# Side-chain replacements in a minibinder against an archaeal PadR family regulator

The surface that the binder covers on this archaeal PadR family transcriptional regulator is largely helical. Leucine, tryptophan, phenylalanine and methionine side chains form a nonpolar patch, bordered by serines and basic residues. All structures here are predicted, and every binding outcome is inferred from them rather than measured.

Target sequence: MSPQIKSINPLRRFQKSSILIHILYHASKEPFYGSWLKNELNINDYNISDGTLYPWLNRLTSSGFLSLEKRNVEGKIRKYYSITEMGKTHFEKIKEYLKELYNEVIE

Starting binder, 94 residues: SLARERRRLFRRLSDRLSPEDFASALEFAARTSSDPLVRRQAASLARDLRAAIEAGDEDEEEELALLAEGFLDYLAISGDSPFMERAEEIAEAQ

Backbone model:
């Protein structure tokens, strides 16, 4: 066994360290705006900076995993991110990978 | 179905691809896809992945490679045959 093995829940560790997974997970639930997602992640102790989060949101949008819609909410324009079919397909593959990894490591 | 078989083939190939291989496949898609939006998307992702590789940022490199895999796999499902041929060439060169 390798020295310094930490917590045995590798899925939780991987999930907490992967900005891609966090973004796709929340996008799979409903459209969101960036500051909402940041607040949501902070509630779950995933301390993410604007300097990390927004470049990833832009990257996911520009590569086709998210789509961006501007909404007028009470006179203010907010950028809402929605998951695309490509994003949904990829998130399902990521979930399958995580289940396989969980079975190999935890069981 | 054709889409399911293409997905199976790509997944078997992608288990052997390095981040550099994913970047090369994205650059190929950026040059050859018949869809201008796909070409632009592939080019953007390839630039990001190449930058992460050059910087030695292994965490970002791994996340970008995972994203590249998702992108390329989706193209394979949608029937972009020249792209699948290129992915196979990359895998065989290893």
């Amino acid at each position: 066994m390798s020295p310094q093995i930490k917590s045995i829940n590798p899925l939780r560790r991987f999930q907490k360290s992967s900005i891609l997974i966090h973004i796709l997970y929340h996008a799979s639930k409903e459209p969101f705006y960036g500051s909402w997602l940041k607040n949501e992640l902070n509630i779950n102790d995933y301390n993410i900076s604007d300097g990390t989060l927004y470049p990833w949101l832009n990257r996911l949008t520009s590569s086709g995993f998210l789509s961006l819609e501007k909404r007028n909410v009470e006179g203010k324009i907010r950028k809402y991110y929605s998951i695309t079919e490509m994003g949904k397909t990829h998130f399902e593959k990521i979930k399958e990978y995580l289940k396989e990894l969980y079975n190999e490591v935890i069981e | 179905s054709l889409a399911r078989e293409r997905r199976r083939l790509f997944r078997r190939l992608s288990d052997r691809l390095s981040p550099e291989d994913f970047a090369s496949a994205l650059e190929f898609a950026a040059r050859t896809s018949s869809d201008p939006l796909v070409r632009r998307q592939a080019a953007s992702l390839a630039r990001d992945l190449r930058a992460a590789i050059e910087a030695g940022d292994e965490d970002e490199e791994e996340e970008l490679a995972l994203l590249a895999e998702g992108f390329l796999d989706y193209l394979a499902i949608s029937g972009d045959s020249p792209f699948m041929e290129r992915a196979e060439e990359i895998a065989e060169a290893q």

The binder's fourth helix supplies most of the starting interface, with support from its third. Each step modifies the parent sequence, meaning the best design so far, and is compared with it.

## S18T+L66G+D73E

The model predicts that S18T+L66G+D73E greatly weakens the interface. In the parent, binder Leu66 rests against target Leu20, His90 and Ile94, binder Asp73 pairs with target Lys93, and the binder's loop residue Ser18 makes no lasting contact. The variant cannot be placed reliably, and no single replacement can be blamed.

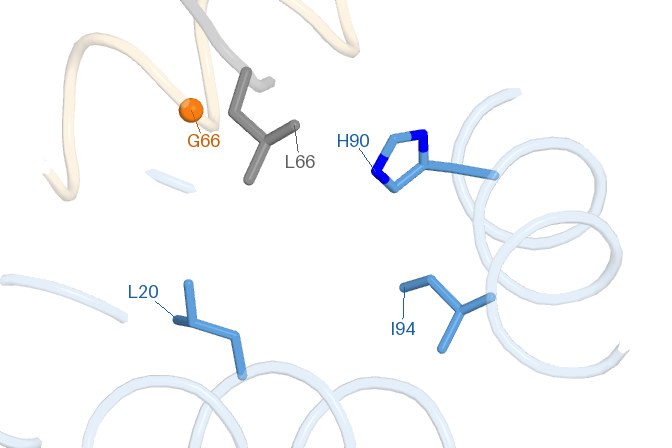
L66G beside target Leu20, His90 and Ile94, with the old side chain gray, the new one orange and target residues blue. Throughout, dashed lines are the polar contacts of just the one model drawn; a bond that most other predictions lack is treated as absent in the text.

## E60Q+E63L+L67Y

With E60Q+E63L+L67Y, the binder is expected to fall far short of the parent sequence. Binder Glu60 originally pairs with target Arg59, while binder Glu63 hydrogen-bonds to target Ser18 and the backbone of Ile19 and Leu20. Binder Leu67 sits among target Leu20, Arg59, Leu60 and Phe65. No dependable complex emerges, perhaps because a salt bridge disappears or a bulky, polar-tipped ring enters a nonpolar site.

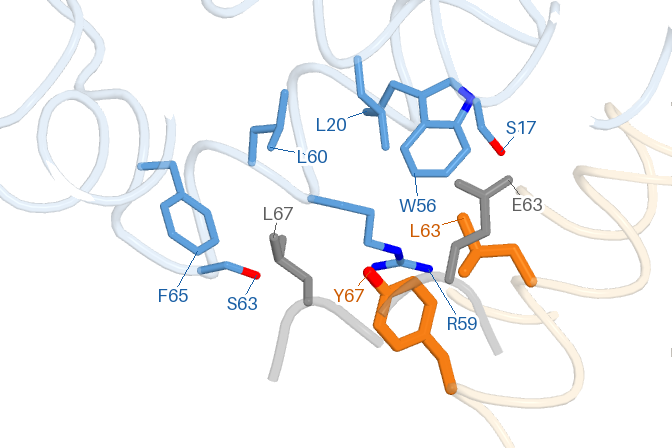
E63L and L67Y with target Leu20, Trp56, Arg59, Leu60 and Phe65.

## R7D+D48R+E69R

The interaction made by the R7D+D48R+E69R variant loses much of its predicted strength. Of these binder positions, only Asp48 is firmly engaged in the parent, through a salt bridge to target Arg59; binder Glu69 merely grazes target Lys93. The new arginines may repel these basic residues, although the variant's placement is uncertain.

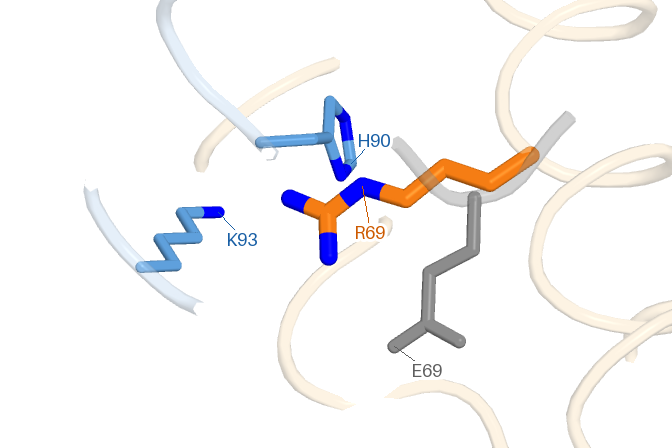
E69R near target His90 and Lys93.

## F71H

The computed binding outcome for F71H, relative to the parent sequence, is a large loss. Binder Phe71 lies against target Phe65 and Met86. Histidine is smaller and more polar and may support that packing less well in this parent, but there is no trustworthy bound structure to confirm it.

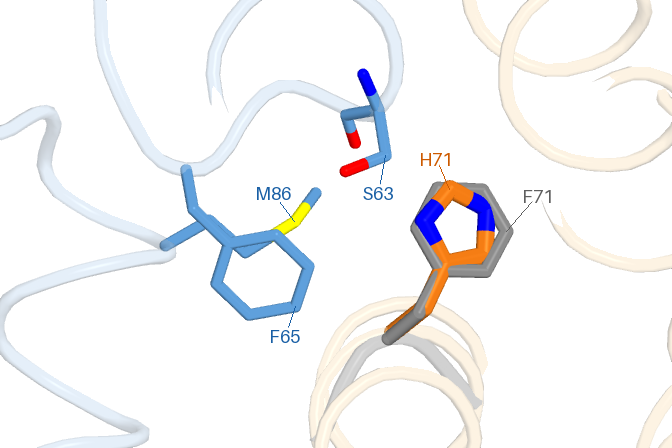
F71H overlaid on the parent's pose, with target Ser63, Phe65 and Met86.

## D48E+L66R

The verdict on D48E+L66R is much poorer predicted binding. The binder keeps an acid at position 48, opposite target Arg59, but acquires a charge where its Leu66 meets target Leu20, His90 and Ile94. Burying arginine is plausibly costly, though the complex is unresolved and the longer acid may also contribute.

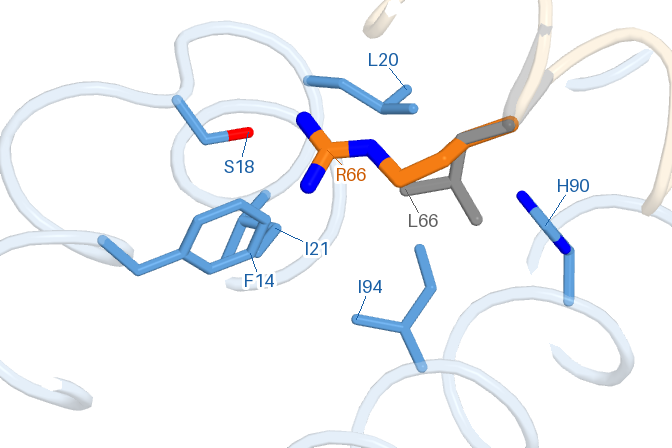
L66R overlaid on the parent's pose, with target Phe14, Leu20, Ile21, His90 and Ile94.

## E60L+E69D

In modelled binding, the E60L+E69D variant is severely impaired. Leucine cannot reproduce the salt bridge from binder Glu60 to target Arg59, and aspartate shortens the reach toward target Lys93. Either could explain the lack of a well-defined complex. The starting design remains the parent sequence.

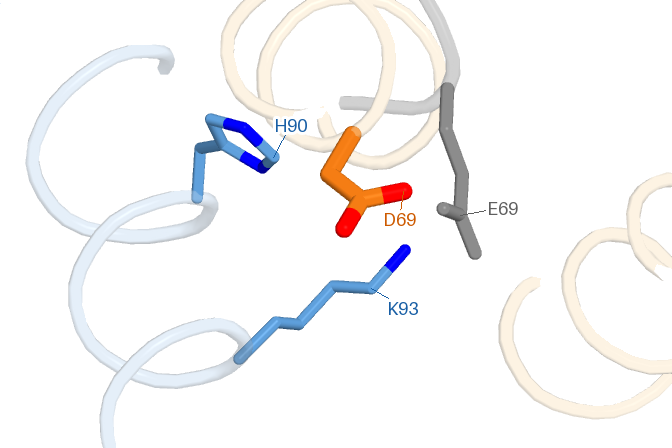
E69D overlaid on the parent's pose, near target His90 and Lys93.

## S18T+D59E+E63M

The model predicts that S18T+D59E+E63M strengthens the interface, and all three are carried forward. Binder Met63 gives up the glutamate's hydrogen bonds and lies against target Lys16, Leu20 and Trp56, a setting that probably suits a flexible nonpolar chain. Binder Glu59 reaches target Lys16, which the shorter aspartate does not, while binder Thr18 stays unengaged.

Elsewhere, binder Gln41 gains contact with target Gly64, binder Leu64 leaves target Trp56, and the backbone of binder Leu66 loses its hydrogen bond to target His90. The improvement can be assigned only to the set.

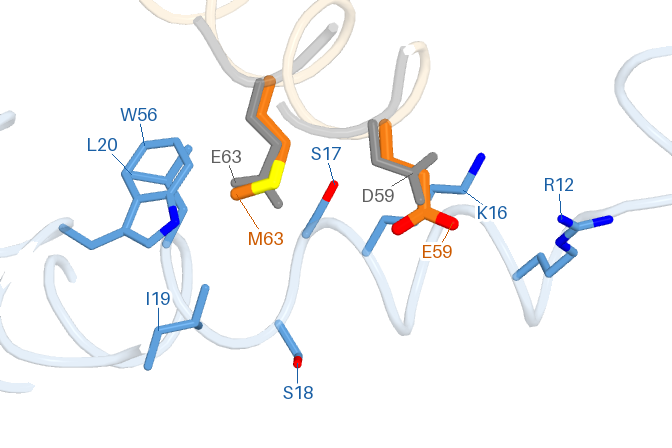
E63M and D59E with target Lys16, Ser18, Ile19, Leu20 and Trp56.

## D73E

With D73E, the binder is expected to outperform the parent sequence, and the replacement is kept. Binder Asp73 only brushes target Lys93 in this parent, whereas glutamate, longer by a methylene group, forms a salt bridge. Its presence in the unsuccessful first step suggests that accompanying replacements or the background can mask this benefit.

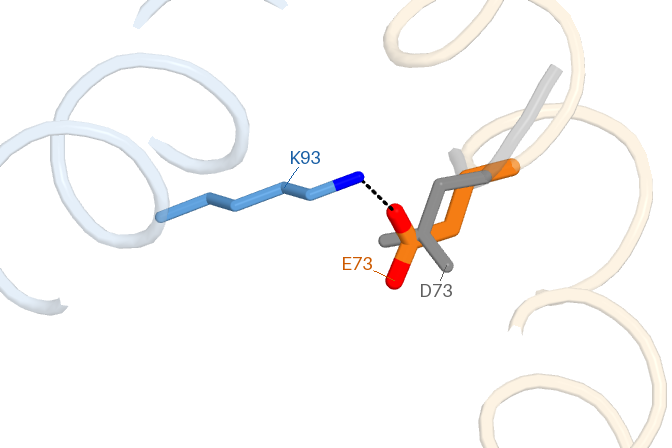
D73E beside target Lys93.

## E59W+F71L

The interaction made by the E59W+F71L variant is predicted to be far weaker than the parent's. Binder Glu59 has no persistent partner in this parent, while binder Phe71 still meets target Phe65 and Met86. Added bulk at position 59 or loss of the ring at 71 could be responsible, but the variant's position is too uncertain to tell.

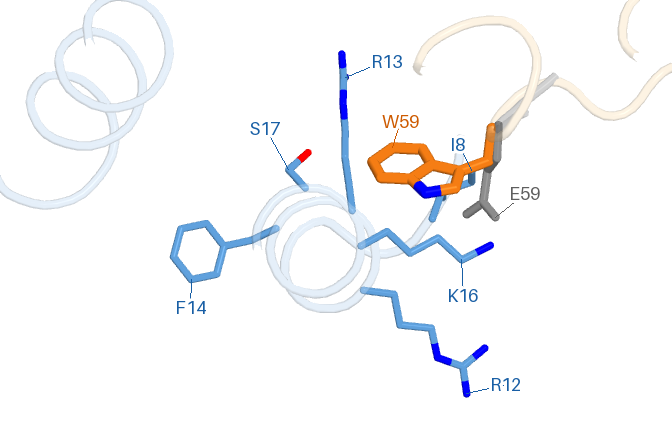
E59W near target Arg12, Arg13, Phe14 and Lys16.

## S44R+L64D+L66I

The computed binding outcome for S44R+L64D+L66I is a heavy loss. In the parent, binder Ser44 skims target Ser62, and binder Leu64 and Leu66 lean on target Arg59 and His90, respectively. Although aspartate might pair with arginine, no credible complex results. Lost nonpolar packing, crowding at position 44 and altered branching at 66 are all possible causes.

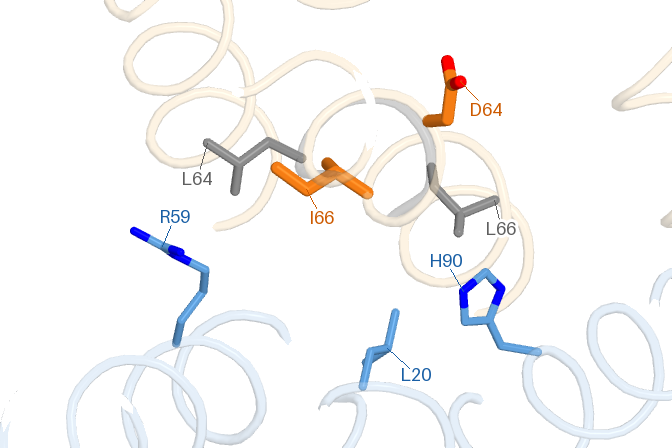
L64D and L66I overlaid on the parent's pose, with target Leu20, Arg59 and His90.

## E69M

The verdict on E69M is poorer predicted binding. Binder Glu69 forms a salt bridge with target Lys93 in this parent, and methionine finds no stable contact in its place. This isolated replacement suggests that the negative charge is useful here.

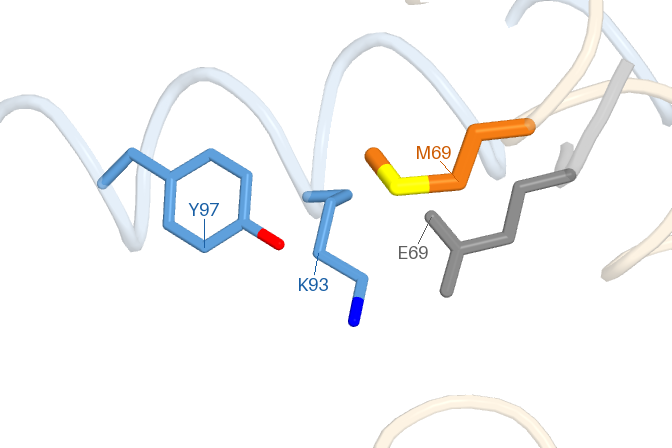
E69M near target Lys93 and Tyr97.

## Y74L

In modelled binding, the Y74L variant is strongly impaired. Binder Tyr74 spreads across target Glu85, Met86 and Thr89, a surface that leucine is probably too small to cover. The variant has no reliable bound arrangement, and the parent sequence stands.

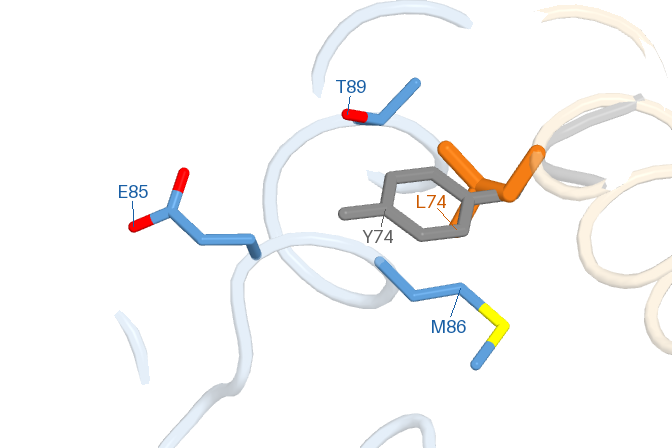
Y74L overlaid on the parent's pose, with target Glu85, Met86 and Thr89.

## L66G+F71H

The model predicts that L66G+F71H strengthens the interface, so both enter the parent sequence. Binder His71 preserves the packing against target Phe65 and Met86 and adds a hydrogen bond to the backbone of target Ser63. Binder Gly66 scarcely reaches target His90, but binder Ser44 and Leu64 now settle against target Ser62 and Trp56, respectively.

Both replacements appear in earlier, much poorer variants, F71H on its own. Removing the leucine may let the helix seat so that histidine can make its hydrogen bond, but the intervening replacements could matter as much.

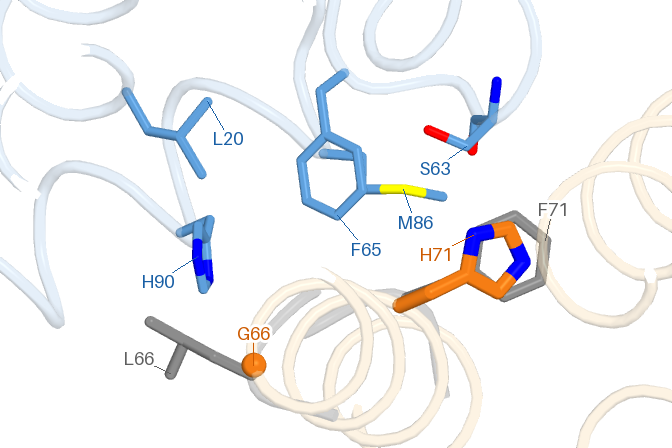
F71H and L66G with target Leu20, Ser63, Phe65, Met86 and His90.

## Y74L with Gly66 and His71

With Y74L in the new background, the binder is expected to underperform the parent sequence by a wide margin. Binder Tyr74 still covers target Glu85, Met86 and Thr89, and leucine again leaves the complex undetermined. The preference for tyrosine thus holds in both backgrounds.

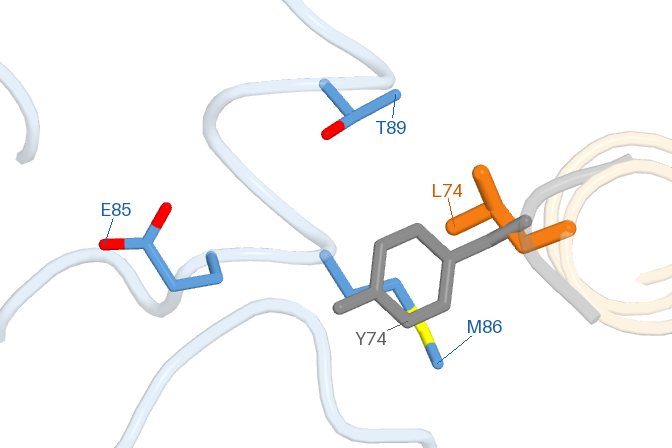
Y74L with target Glu85, Met86 and Thr89.

## A25V

The interaction made by the A25V variant gains predicted strength, and valine is retained. Position 25 lies in the binder's second helix, where neither side chain holds a contact with the target. Binder Glu60 newly meets target Trp56, so an indirect effect is possible, but the contacts at position 25 do not explain the gain.

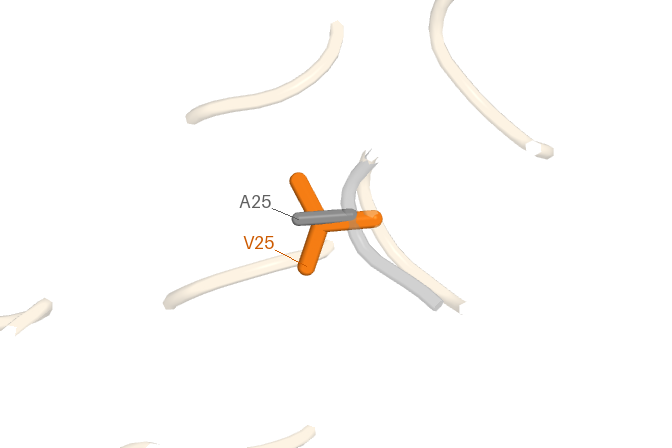
A25V, with no target residue close enough to be drawn.

## L67F

The computed binding outcome for L67F is a large loss, and leucine stays. Binder Phe67 retains the leucine's contacts with target Leu20, Trp56, Leu60 and Phe65 and adds His90, while binder Asp48 gains contact with target Arg59. These contacts do not account for the loss; the larger ring may fit the pocket poorly.

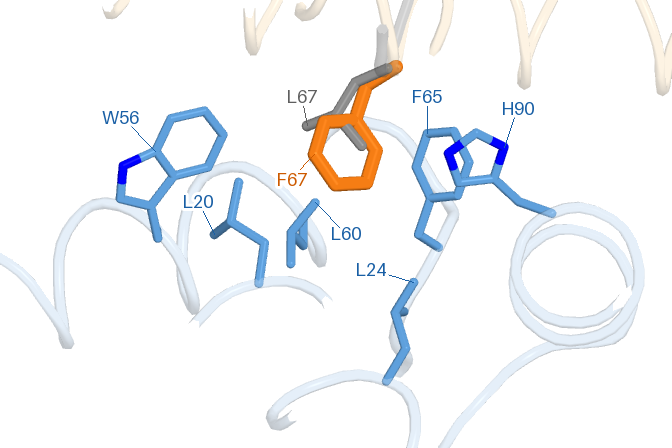
L67F among target Leu20, Leu24, Trp56, Leu60, Phe65 and His90.

## S18T+A25V+D59E+E63M+L66G+F71H+D73E

The best design carries these seven replacements. Its interface is modelled with confidence, and its predicted binding is far better than that of the starting design.

Final sequence: SLARERRRLFRRLSDRLTPEDFASVLEFAARTSSDPLVRRQAASLARDLRAAIEAGDEEEEEMLAGLAEGHLEYLAISGDSPFMERAEEIAEAQ

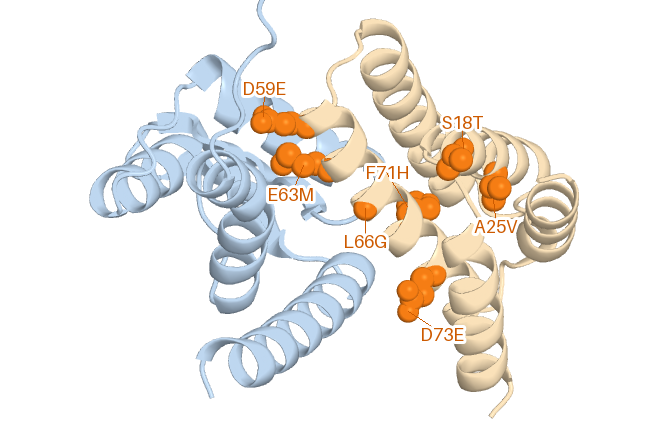
The final complex, with the target pale blue, the binder pale orange and side chains that differ from the start as orange spheres.

The predictions favor a binder helix with a nonpolar center and acidic edges. Binder Met63, Leu64 and Leu67 together cover target Leu20, Trp56, Leu60 and Phe65, with leucine preferred to an aromatic ring at 67. Binder Tyr74 supplies a broad ring over target Glu85, Met86 and Thr89. Position 71 also appears to suit a ring, against target Phe65 and Met86, though histidine is favored only alongside Gly66 in the later background.

At the edges, the favored binder places Glu59 against target Lys16, Glu60 against target Arg59, Glu62 against target Arg13, and Glu69 and Glu73 against target Lys93. Single replacements argue against enlarging binder Leu67, shrinking Tyr74 or neutralizing Glu69. Combined replacements argue, less conclusively, against removing the acid at 60, adding arginines along this basic rim, or putting charges at 64 and 66.